The site on this target is a hard one to match: a greasy patch around V24, L25 and I104 sits beside a dense run of acids, with E21, E75, E96, D97, D99, E101 and E108 all close by. A binder has to bury oily side chains in one part and answer negative charge in the other. The target is a YdhG-like domain-containing protein from Bacteroidota: MKPAEAYILSKPEPFKSVLLELQVLIAHTAPEAELLYKWNLPFYYLNGKMFCFLNFRKRFVDLSFVYGTDLNDPEGHLVAGEGRKRLRSLRYKGVEDIDAEVIIYFLEQLRKICRG

The binder is a nanobody, numbered here sequentially along the chain rather than by an antibody scheme. The starting design is: QVQLVESGGGSVQAGGSLRLSCAASGNTRKVLLMGWFRQGPGKEREGVASIITVLGRIYYTDSVKGRFTISQDNAKNTIYLQMNSLKPEDTAMYFCAGREGSRGGYLLPSRYKYWGRGTQVTVSS

The predicted pose of the binder on its target:
Amino acid sequence: MKPAEAYILSKPEPFKSVLLELQVLIAHTAPEAELLYKWNLPFYYLNGKMFCFLNFRKRFVDLSFVYGTDLNDPEGHLVAGEGRKRLRSLRYKGVEDIDAEVIIYFLEQLRKICRG
Amino acid sequence: QVQLVESGGGSVQAGGSLRLSCAASGNTRKVLLMGWFRQGPGKEREGVASIITVLGRIYYTDSVKGRFTISQDNAKNTIYLQMNSLKPEDTAMYFCAGREGSRGGYLLPSRYKYWGRGTQVTVSS
């Protein structure tokens, strides 16, 4: 079992299910992205650039965008939290909080940034 | 523009089975939730089953649980409804529907944007 997959499968519900659905959405939107285990977290890489990563934060799951400040967010979905300068996140407490349309919107922007 | 085309309707004896298909074409990438709805004689349109296509998460109305199965073939942009143990009360016009958003209201007709023309299912006793 790959370390990133072991990380995801080791988390308690409802957060394991959230992580699994996020993994599906990332693979759907950016199938060329490579999933690696870095700094004890599942990181996705595209063209050698850090694309996004998954982070279990005890009470929620973060889908974090490394180039978060470069993303167009007119409706204000992204959170910076904890004084972070460049990272932006979408936060989920359960699968019913997942809005696939919103996630795909940001992943497509990030995919363009990382390709080119 | 998204087009939805249902097929597989017909007449069957009670206890029988039918399989409905719905082929989607056009700008289908934006369709995140697809489902089956039905309208019986003198009744309002009601949700039967739906699927979040990219995630595979499925919802059923209570009256069909254990008898009906929604499935998909993403390579063909097609969803299916396998209907087993059919009853006369399942008689209805069955519609395929699709929508862009994936959150909430999974079986509510008002939340769906794209609709097929429907296929008739008639179950005789």
């Amino acid at each position: 079992m790959k370390p990133a997959e072991a990380y995801i499968l080791s988390k308690p519900e409802p957060f394991k299910s959230v992580l699994l659905e996020l993994q599906v959405l990332i693979a759907h939107t950016a199938p060329e992205a490579e999933l690696l285990y870095k700094w004890n977290l599942p990181f996705y890489y595209l063209n050698g650039k850090m694309f996004c990563f998954l982070n279990f934060r005890k009470r929620f799951v973060d889908l974090s965008f490394v180039y978060g400040t470069d993303l167009n967010d007119p409706e204000g979905h992204l959170v910076a939290g904890e004084g972070r300068k460049r990272l932006r996140s979408l936060r989920y407490k359960g699968v019913e909080d997942i809005d696939a349309e919103v996630i795909i919107y940001f992943l497509e922007q990030l995919r363009k940034i990382c390709r080119g | 523009q998204v087009q939805l085309v249902e097929s597989g309707g017909g007449s069957v004896q009670a206890g029988g089975s039918l399989r409905l298909s719905c082929a989607a074409s056009g700008n289908t990438r934006k369709v995140l939730l697809m489902g089956w709805f039905r309208q019986g004689p003198g009744k309002e349109r009601e949700g039967v089953a739906s699927i979040i296509t990219v995630l595979g998460r499925i919802y059923y109305t209570d009256s069909v649980k254990g008898r009906f199965t929604i499935s998909q073939d993403n390579a063909k942009n097609t969803i299916y409804l396998q209907m087993n143990s059919l009853k006369p009360e399942d008689t209805a016009m069955y519609f395929c529907a699709g929508r862009e958003g994936s959150r909430g209201g999974y079986l509510l007709p008002s939340r769906y944007k794209y609709w097929g023309r429907g296929t008739q299912v008639t179950v005789s006793s």

Every structure and every binding effect described here is computed; nothing has been measured.

In the starting model, V54 and L55 of CDR2 cover the greasy patch, R29, R57 and R103 pair with target acids, and Y59 and Y106 hydrogen-bond to E96. Each variant below is compared with the current lead, which at first is this design.

The first variant carries L55R/E100N/Y106H. In the lead, L55 packs against E21, V24 and L25, E100 sits uncomfortably near the like-charged E101, and Y106 hydrogen-bonds to E96. The result is a large predicted loss, and the lead stays. The model no longer settles on a trustworthy arrangement, so there are no new contacts to read. Placing a charged arginine where leucine meets V24 and L25 may contribute, but the three mutations can't be separated.

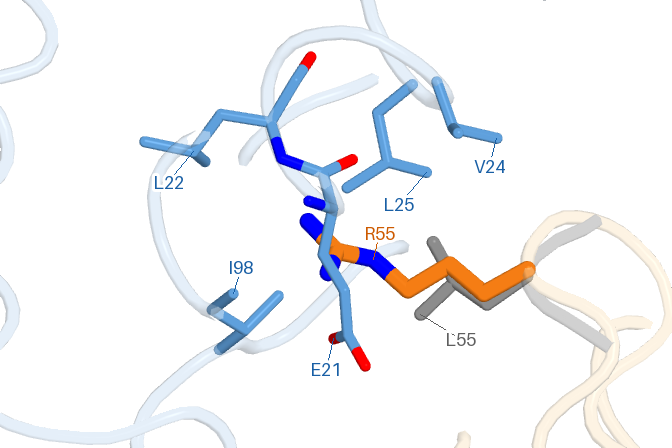
L55R laid onto the earlier design's pose, with the old side chain gray, the new one orange and target residues E21, L22, V24, L25 and I98 blue. Dashes in these pictures mark polar contacts in a single prediction; the text counts only contacts that most of the models share.

Next comes V54I, in CDR2, where the valine packs on L25 and H28. The modelled interface improves greatly, and I54 is carried forward. The isoleucine touches the same two residues, probably filling the greasy patch better with its extra carbon. Elsewhere, S102 gains hydrogen bonds to E101 and E100 moves out of that residue's reach, while R29 loses its salt bridge with E108.

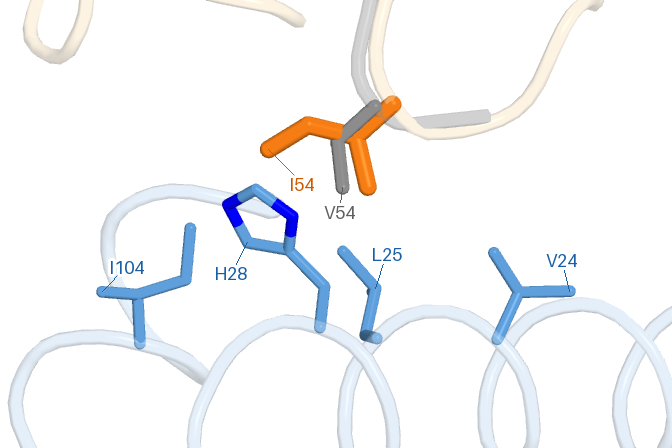
V54I beside target residues V24, L25, H28 and I104.

R103I changes a CDR3 arginine that forms salt bridges with D97 and D99, packs on both, and hydrogen-bonds to the backbone of E96. The predicted loss is large, and the lead keeps its arginine. No reliable pose remains to show what I103 would touch. The likely reason is charge: isoleucine offers nothing to pair with two aspartates.

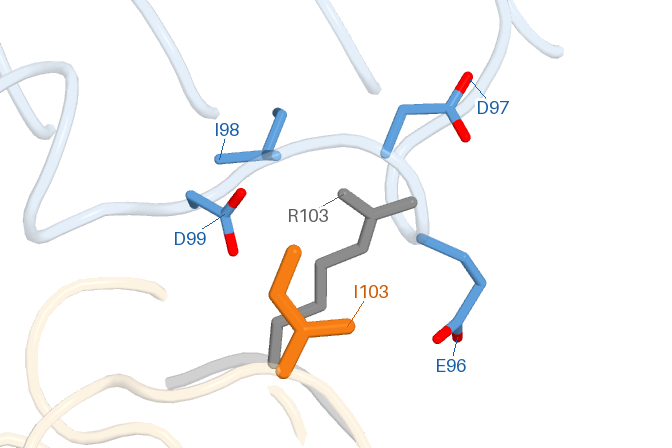
R103I laid onto the earlier design's pose, near target residues E96, D97, I98 and D99.

R57S/Y59F alters two neighbors in CDR2. R57 pairs with E21, packs on V95 and hydrogen-bonds to its backbone; Y59 hydrogen-bonds to E96. Together the mutations bring a large predicted loss and are dropped. The new contacts can't be read with any confidence. Serine lacks the arginine's charge and phenylalanine lacks the tyrosine's hydroxyl, so either could be responsible.

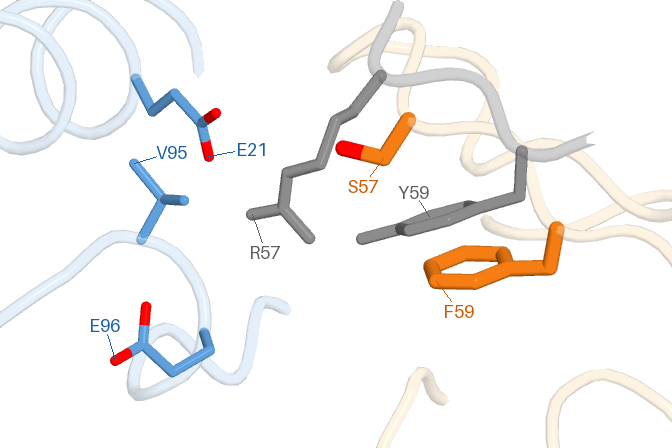
R57S and Y59F near target residues E21, V95 and E96.

I54S returns to the position that packs on L25 and H28. The modelled interface deteriorates badly, and I54 stays in the lead. The pose is too uncertain to give serine any contacts. A small, polar side chain is presumably a poor cover for a greasy patch.

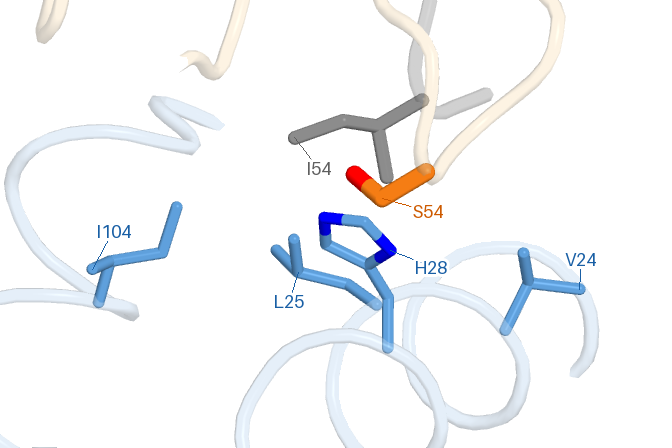
I54S near target residues V24, L25, H28 and I104.

L55F/R57S/R103H touches three contact positions at once: L55 on E21, V24 and L25; R57 on E21 and V95; R103 on E96, D97 and D99. A large predicted loss follows, and none of the three is kept. Again the model gives no dependable placement. Weakened positive charge at 57 and 103 is a plausible cause, though the share of each mutation is unknown.

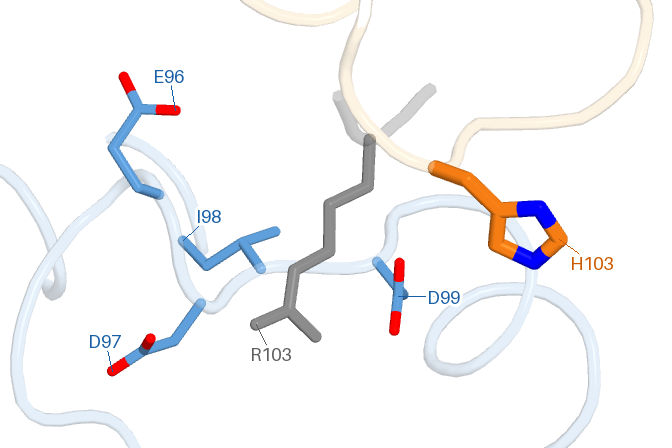
R103H laid onto the earlier design's pose, near target residues E96, D97, I98 and D99.

In L55Q/Y59S/S102R, the first two mutations replace the leucine on E21, V24 and L25 and the tyrosine bonded to E96. The third replaces S102, whose side chain hydrogen-bonds to the backbone of A100 and to E101, and whose own backbone also bonds to E101. The variant is predicted to be far worse, so the lead is unchanged. No contacts can be assigned with confidence. Glutamine is a polar substitute in a greasy spot, but the combination hides which mutation matters most.

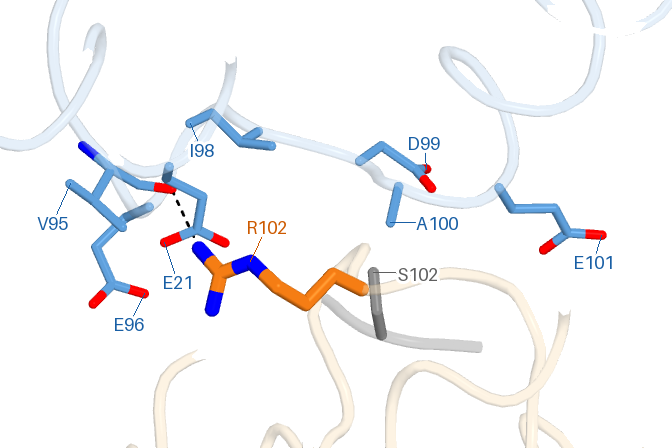
S102R near target residues E21, V95, E96, I98, D99, A100 and E101.

L32N/R57K/Y106L spans all three loops. L32 packs on E101, R57 holds E21 and V95, and Y106 hydrogen-bonds to E96. The computed outcome is a large loss, and the lead stands. The binding pose dissolves, leaving the new side chains without assignable partners. R57K keeps its positive charge, so charge loss at that position can't be the explanation; leucine at 106, however, can't make the tyrosine's side-chain hydrogen bond.

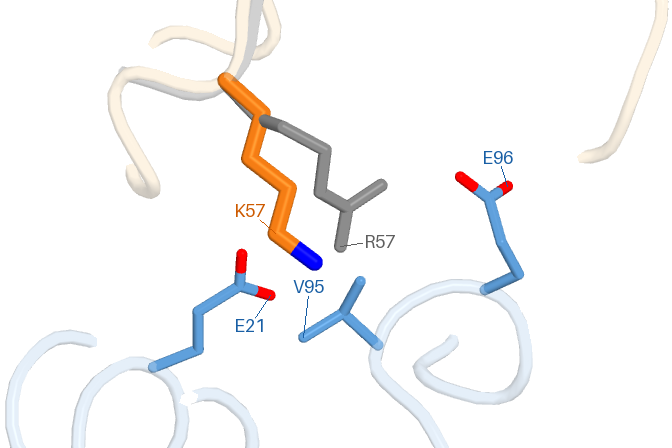
R57K laid onto the earlier design's pose, near target residues E21, V95 and E96.

I54T/S102R/Y106L affects the isoleucine on L25 and H28, the serine bonded to A100 and E101, and the tyrosine bonded to E96. The modelled interface falls apart, a large loss, and the lead is retained. Nothing can be said about the replacements' contacts. Threonine is more polar than isoleucine, which may hurt at the greasy patch, but three simultaneous mutations leave the blame shared.

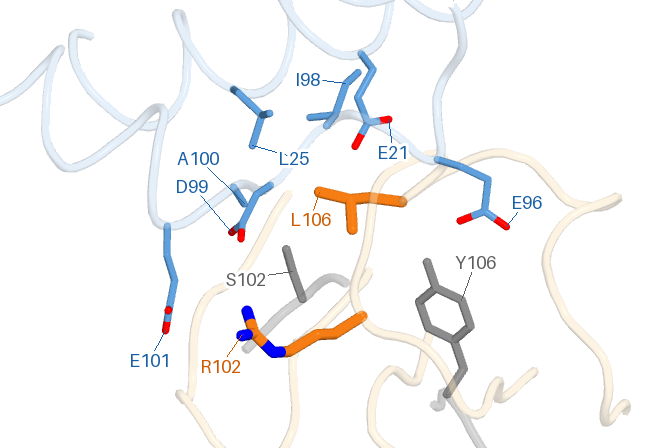
S102R and Y106L near target residues E21, L25, E96, I98, D99, A100 and E101.

L32V/R103Y/Y106A changes the leucine on E101, the arginine paired with D97 and D99, and the tyrosine bonded to E96. This too is a large predicted loss, with the lead untouched, but here the pose is readable. Y103 still packs on E96, D97 and D99, without a salt bridge; V32 and A106 have no lasting contact with the target, and S102 loses its backbone hydrogen bond to E101. The lost contacts fit the outcome, without showing which counts most.

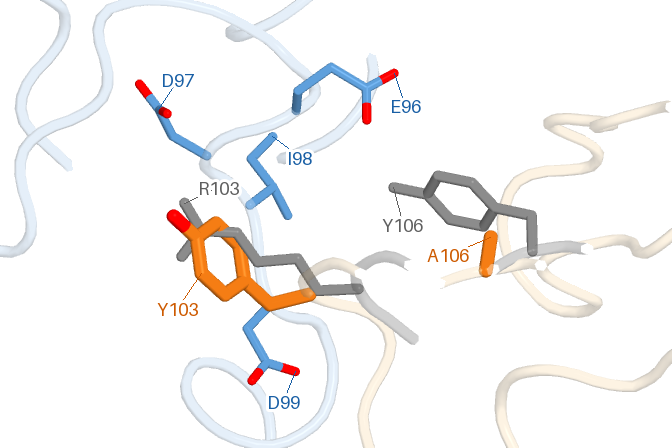
R103Y and Y106A near target residues E96, D97, I98 and D99.

G101R adds a long, charged side chain in CDR3 where glycine only grazes E101. There is a plain predicted gain, and R101 joins the lead. The arginine forms a salt bridge with E101, a natural match of opposite charges on this acidic surface.

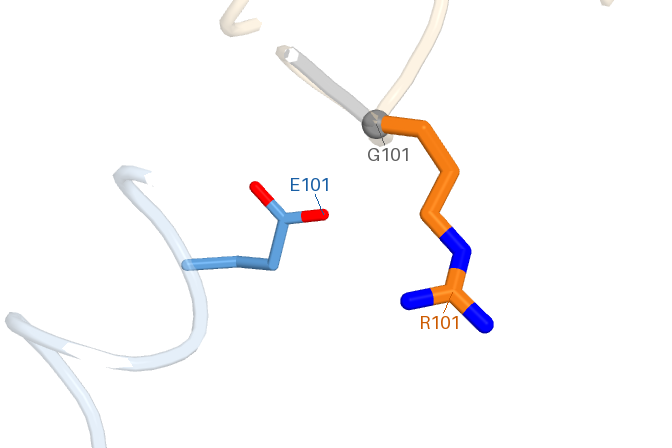
G101R near target residue E101.

I54Q tests a longer polar side chain in place of the isoleucine on L25 and H28. The predicted loss is large, and I54 remains. The new side chain has no pose worth trusting. Glutamine is not small, so polarity looks like the more likely problem.

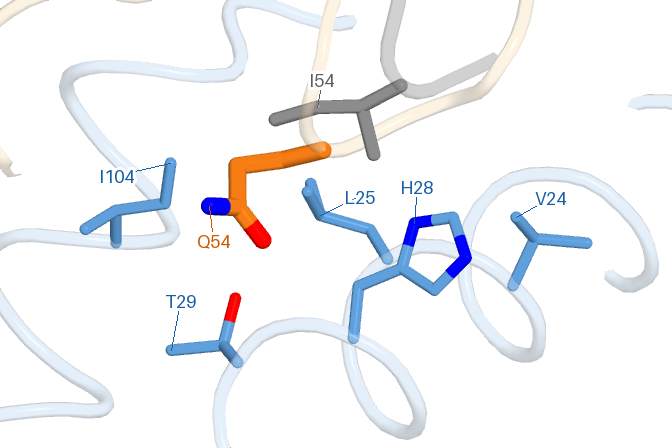
I54Q near target residues V24, L25, H28, T29 and I104.

L32I swaps one greasy CDR1 residue for its isomer; the leucine packs on A100 and E101. Predicted binding is essentially level, and the lead keeps L32. I32 makes only light contact with the same two residues. Similar size and greasiness may explain why so little changes.

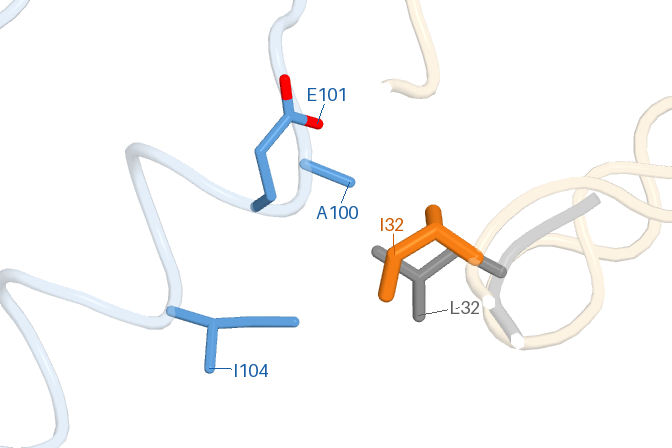
L32I near target residues A100, E101 and I104.

Y106K replaces the tyrosine that packs on E96 and hydrogen-bonds to it. The variant shows a plain predicted loss, and Y106 stays. K106 does form a salt bridge with E96, and Y59 now packs there too, yet this doesn't compensate. The tyrosine's broad aromatic ring may be worth more here than an added charge.

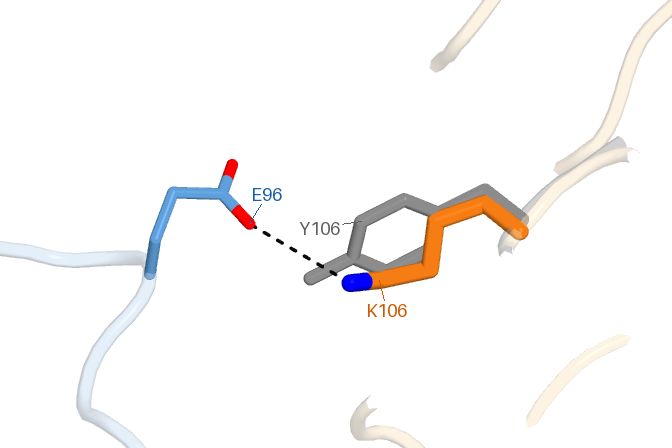
Y106K near target residue E96.

L32H/R103K/L108D changes the leucine on A100 and E101, the arginine that pairs with D97 and D99 and bonds to the backbone of E96, and a CDR3 leucine with no steady target contact. The modelled interface improves plainly, and all three mutations enter the lead. H32 packs on E101; K103 packs on D97, I98 and D99 but shows no salt bridge; D108 still makes no steady contact; Y59 now packs on E96. These contacts don't clearly explain the gain, and it can't be credited to one mutation.

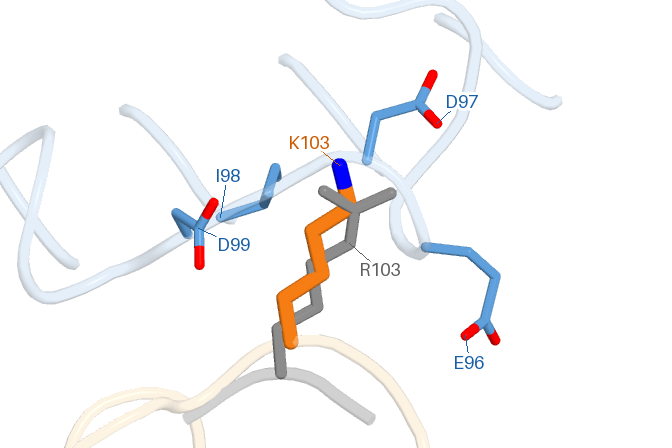
R103K near target residues E96, D97, I98 and D99.

S102N acts on the serine that hydrogen-bonds to the backbone of A100 and, through both side chain and backbone, to E101. It brings a large predicted loss, and S102 is retained. The asparagine has no confidently modelled contacts. Its greater bulk may not fit this close contact, though that is only a guess.

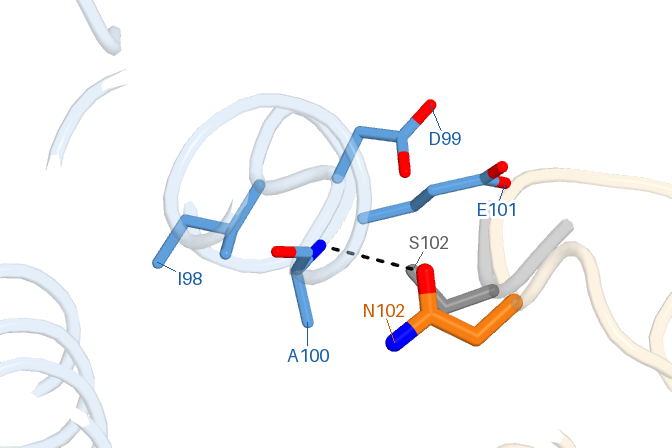
S102N near target residues I98, D99, A100 and E101.

S102T/G105D returns to that serine, with its bonds to A100 and E101, and adds a mutation at a glycine with no steady target contact. A plain predicted gain results, and both mutations are carried forward. T102 keeps the hydrogen bond to the backbone of A100, packs on A100, and shifts its own backbone bond to D99. D105 touches nothing steadily. R101 also reaches E75 and packs on D99, while R29 pairs with E108 again. Threonine stays small and keeps a hydroxyl, which may help, but the pair isn't separated.

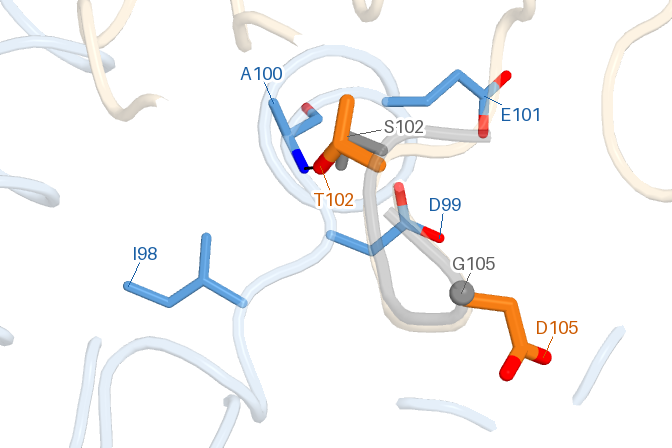
S102T and G105D near target residues I98, D99, A100 and E101.

R29Y/I54M/Y106G alters the arginine paired with E108, the isoleucine on L25 and H28, and the tyrosine on E96. The modelled interface deteriorates greatly, and the lead holds. M54 still packs on L25 and H28 and adds I104, but Y29 and G106 have no steady target contact. Losing those two anchors is the likelier cause, since the greasy contact survives.

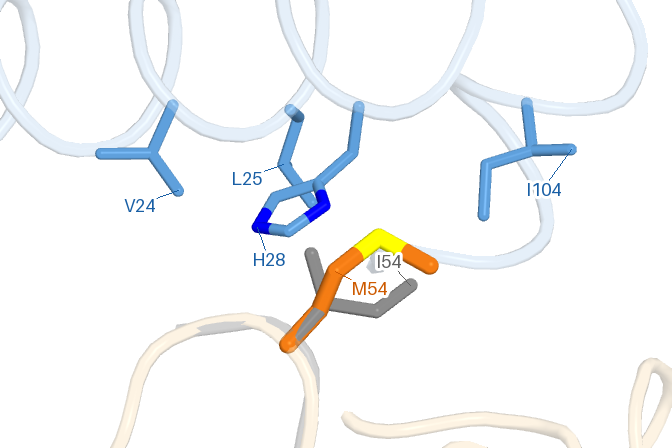
I54M near target residues V24, L25, H28 and I104.

The best design overall is therefore the lead from S102T/G105D, predicted to be far better than the start. It carries L32H, V54I, G101R, S102T, R103K, G105D and L108D: QVQLVESGGGSVQAGGSLRLSCAASGNTRKVHLMGWFRQGPGKEREGVASIITILGRIYYTDSVKGRFTISQDNAKNTIYLQMNSLKPEDTAMYFCAGRERTKGDYLDPSRYKYWGRGTQVTVSS

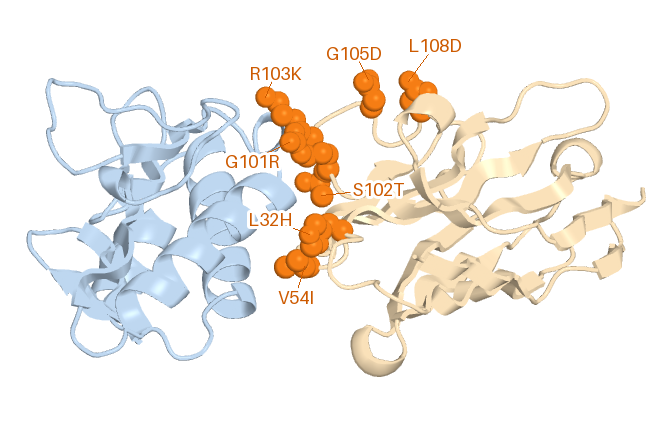
The whole final complex, with the target pale blue, the binder pale orange and the side chains that differ from the start shown as orange spheres.

The predictions favor a binder that divides its work as the site does. Over L25 and H28, position 54 wants a greasy, branched side chain: isoleucine beats valine, while serine and glutamine each fail alone. Next to it, L55 is best left as it is, although its replacements were only tried in company.

Around the acids, positive charge is the theme. R101 is the clearest case, gaining on its own and ending up paired with E75, D99 and E101. Position 103 needs a basic residue: isoleucine alone fails, and lysine appears in an improved combination. R57 and R29 look worth keeping, with less certainty, because they were changed only alongside other residues; even lysine at 57 sits in a failed combination.

Charge isn't a cure-all. At E96, Y106 outperforms lysine despite the lysine's salt bridge, and Y59 seems a sensible partner to preserve. Position 102 calls for a small hydroxyl side chain: serine and threonine both serve, asparagine fails alone, and arginine appears only in failed combinations. Position 32 is more tolerant, with leucine and isoleucine nearly equal and histidine accepted in a winning set. What to avoid, above all, is polarity at 54 and the loss of positive charge at 103.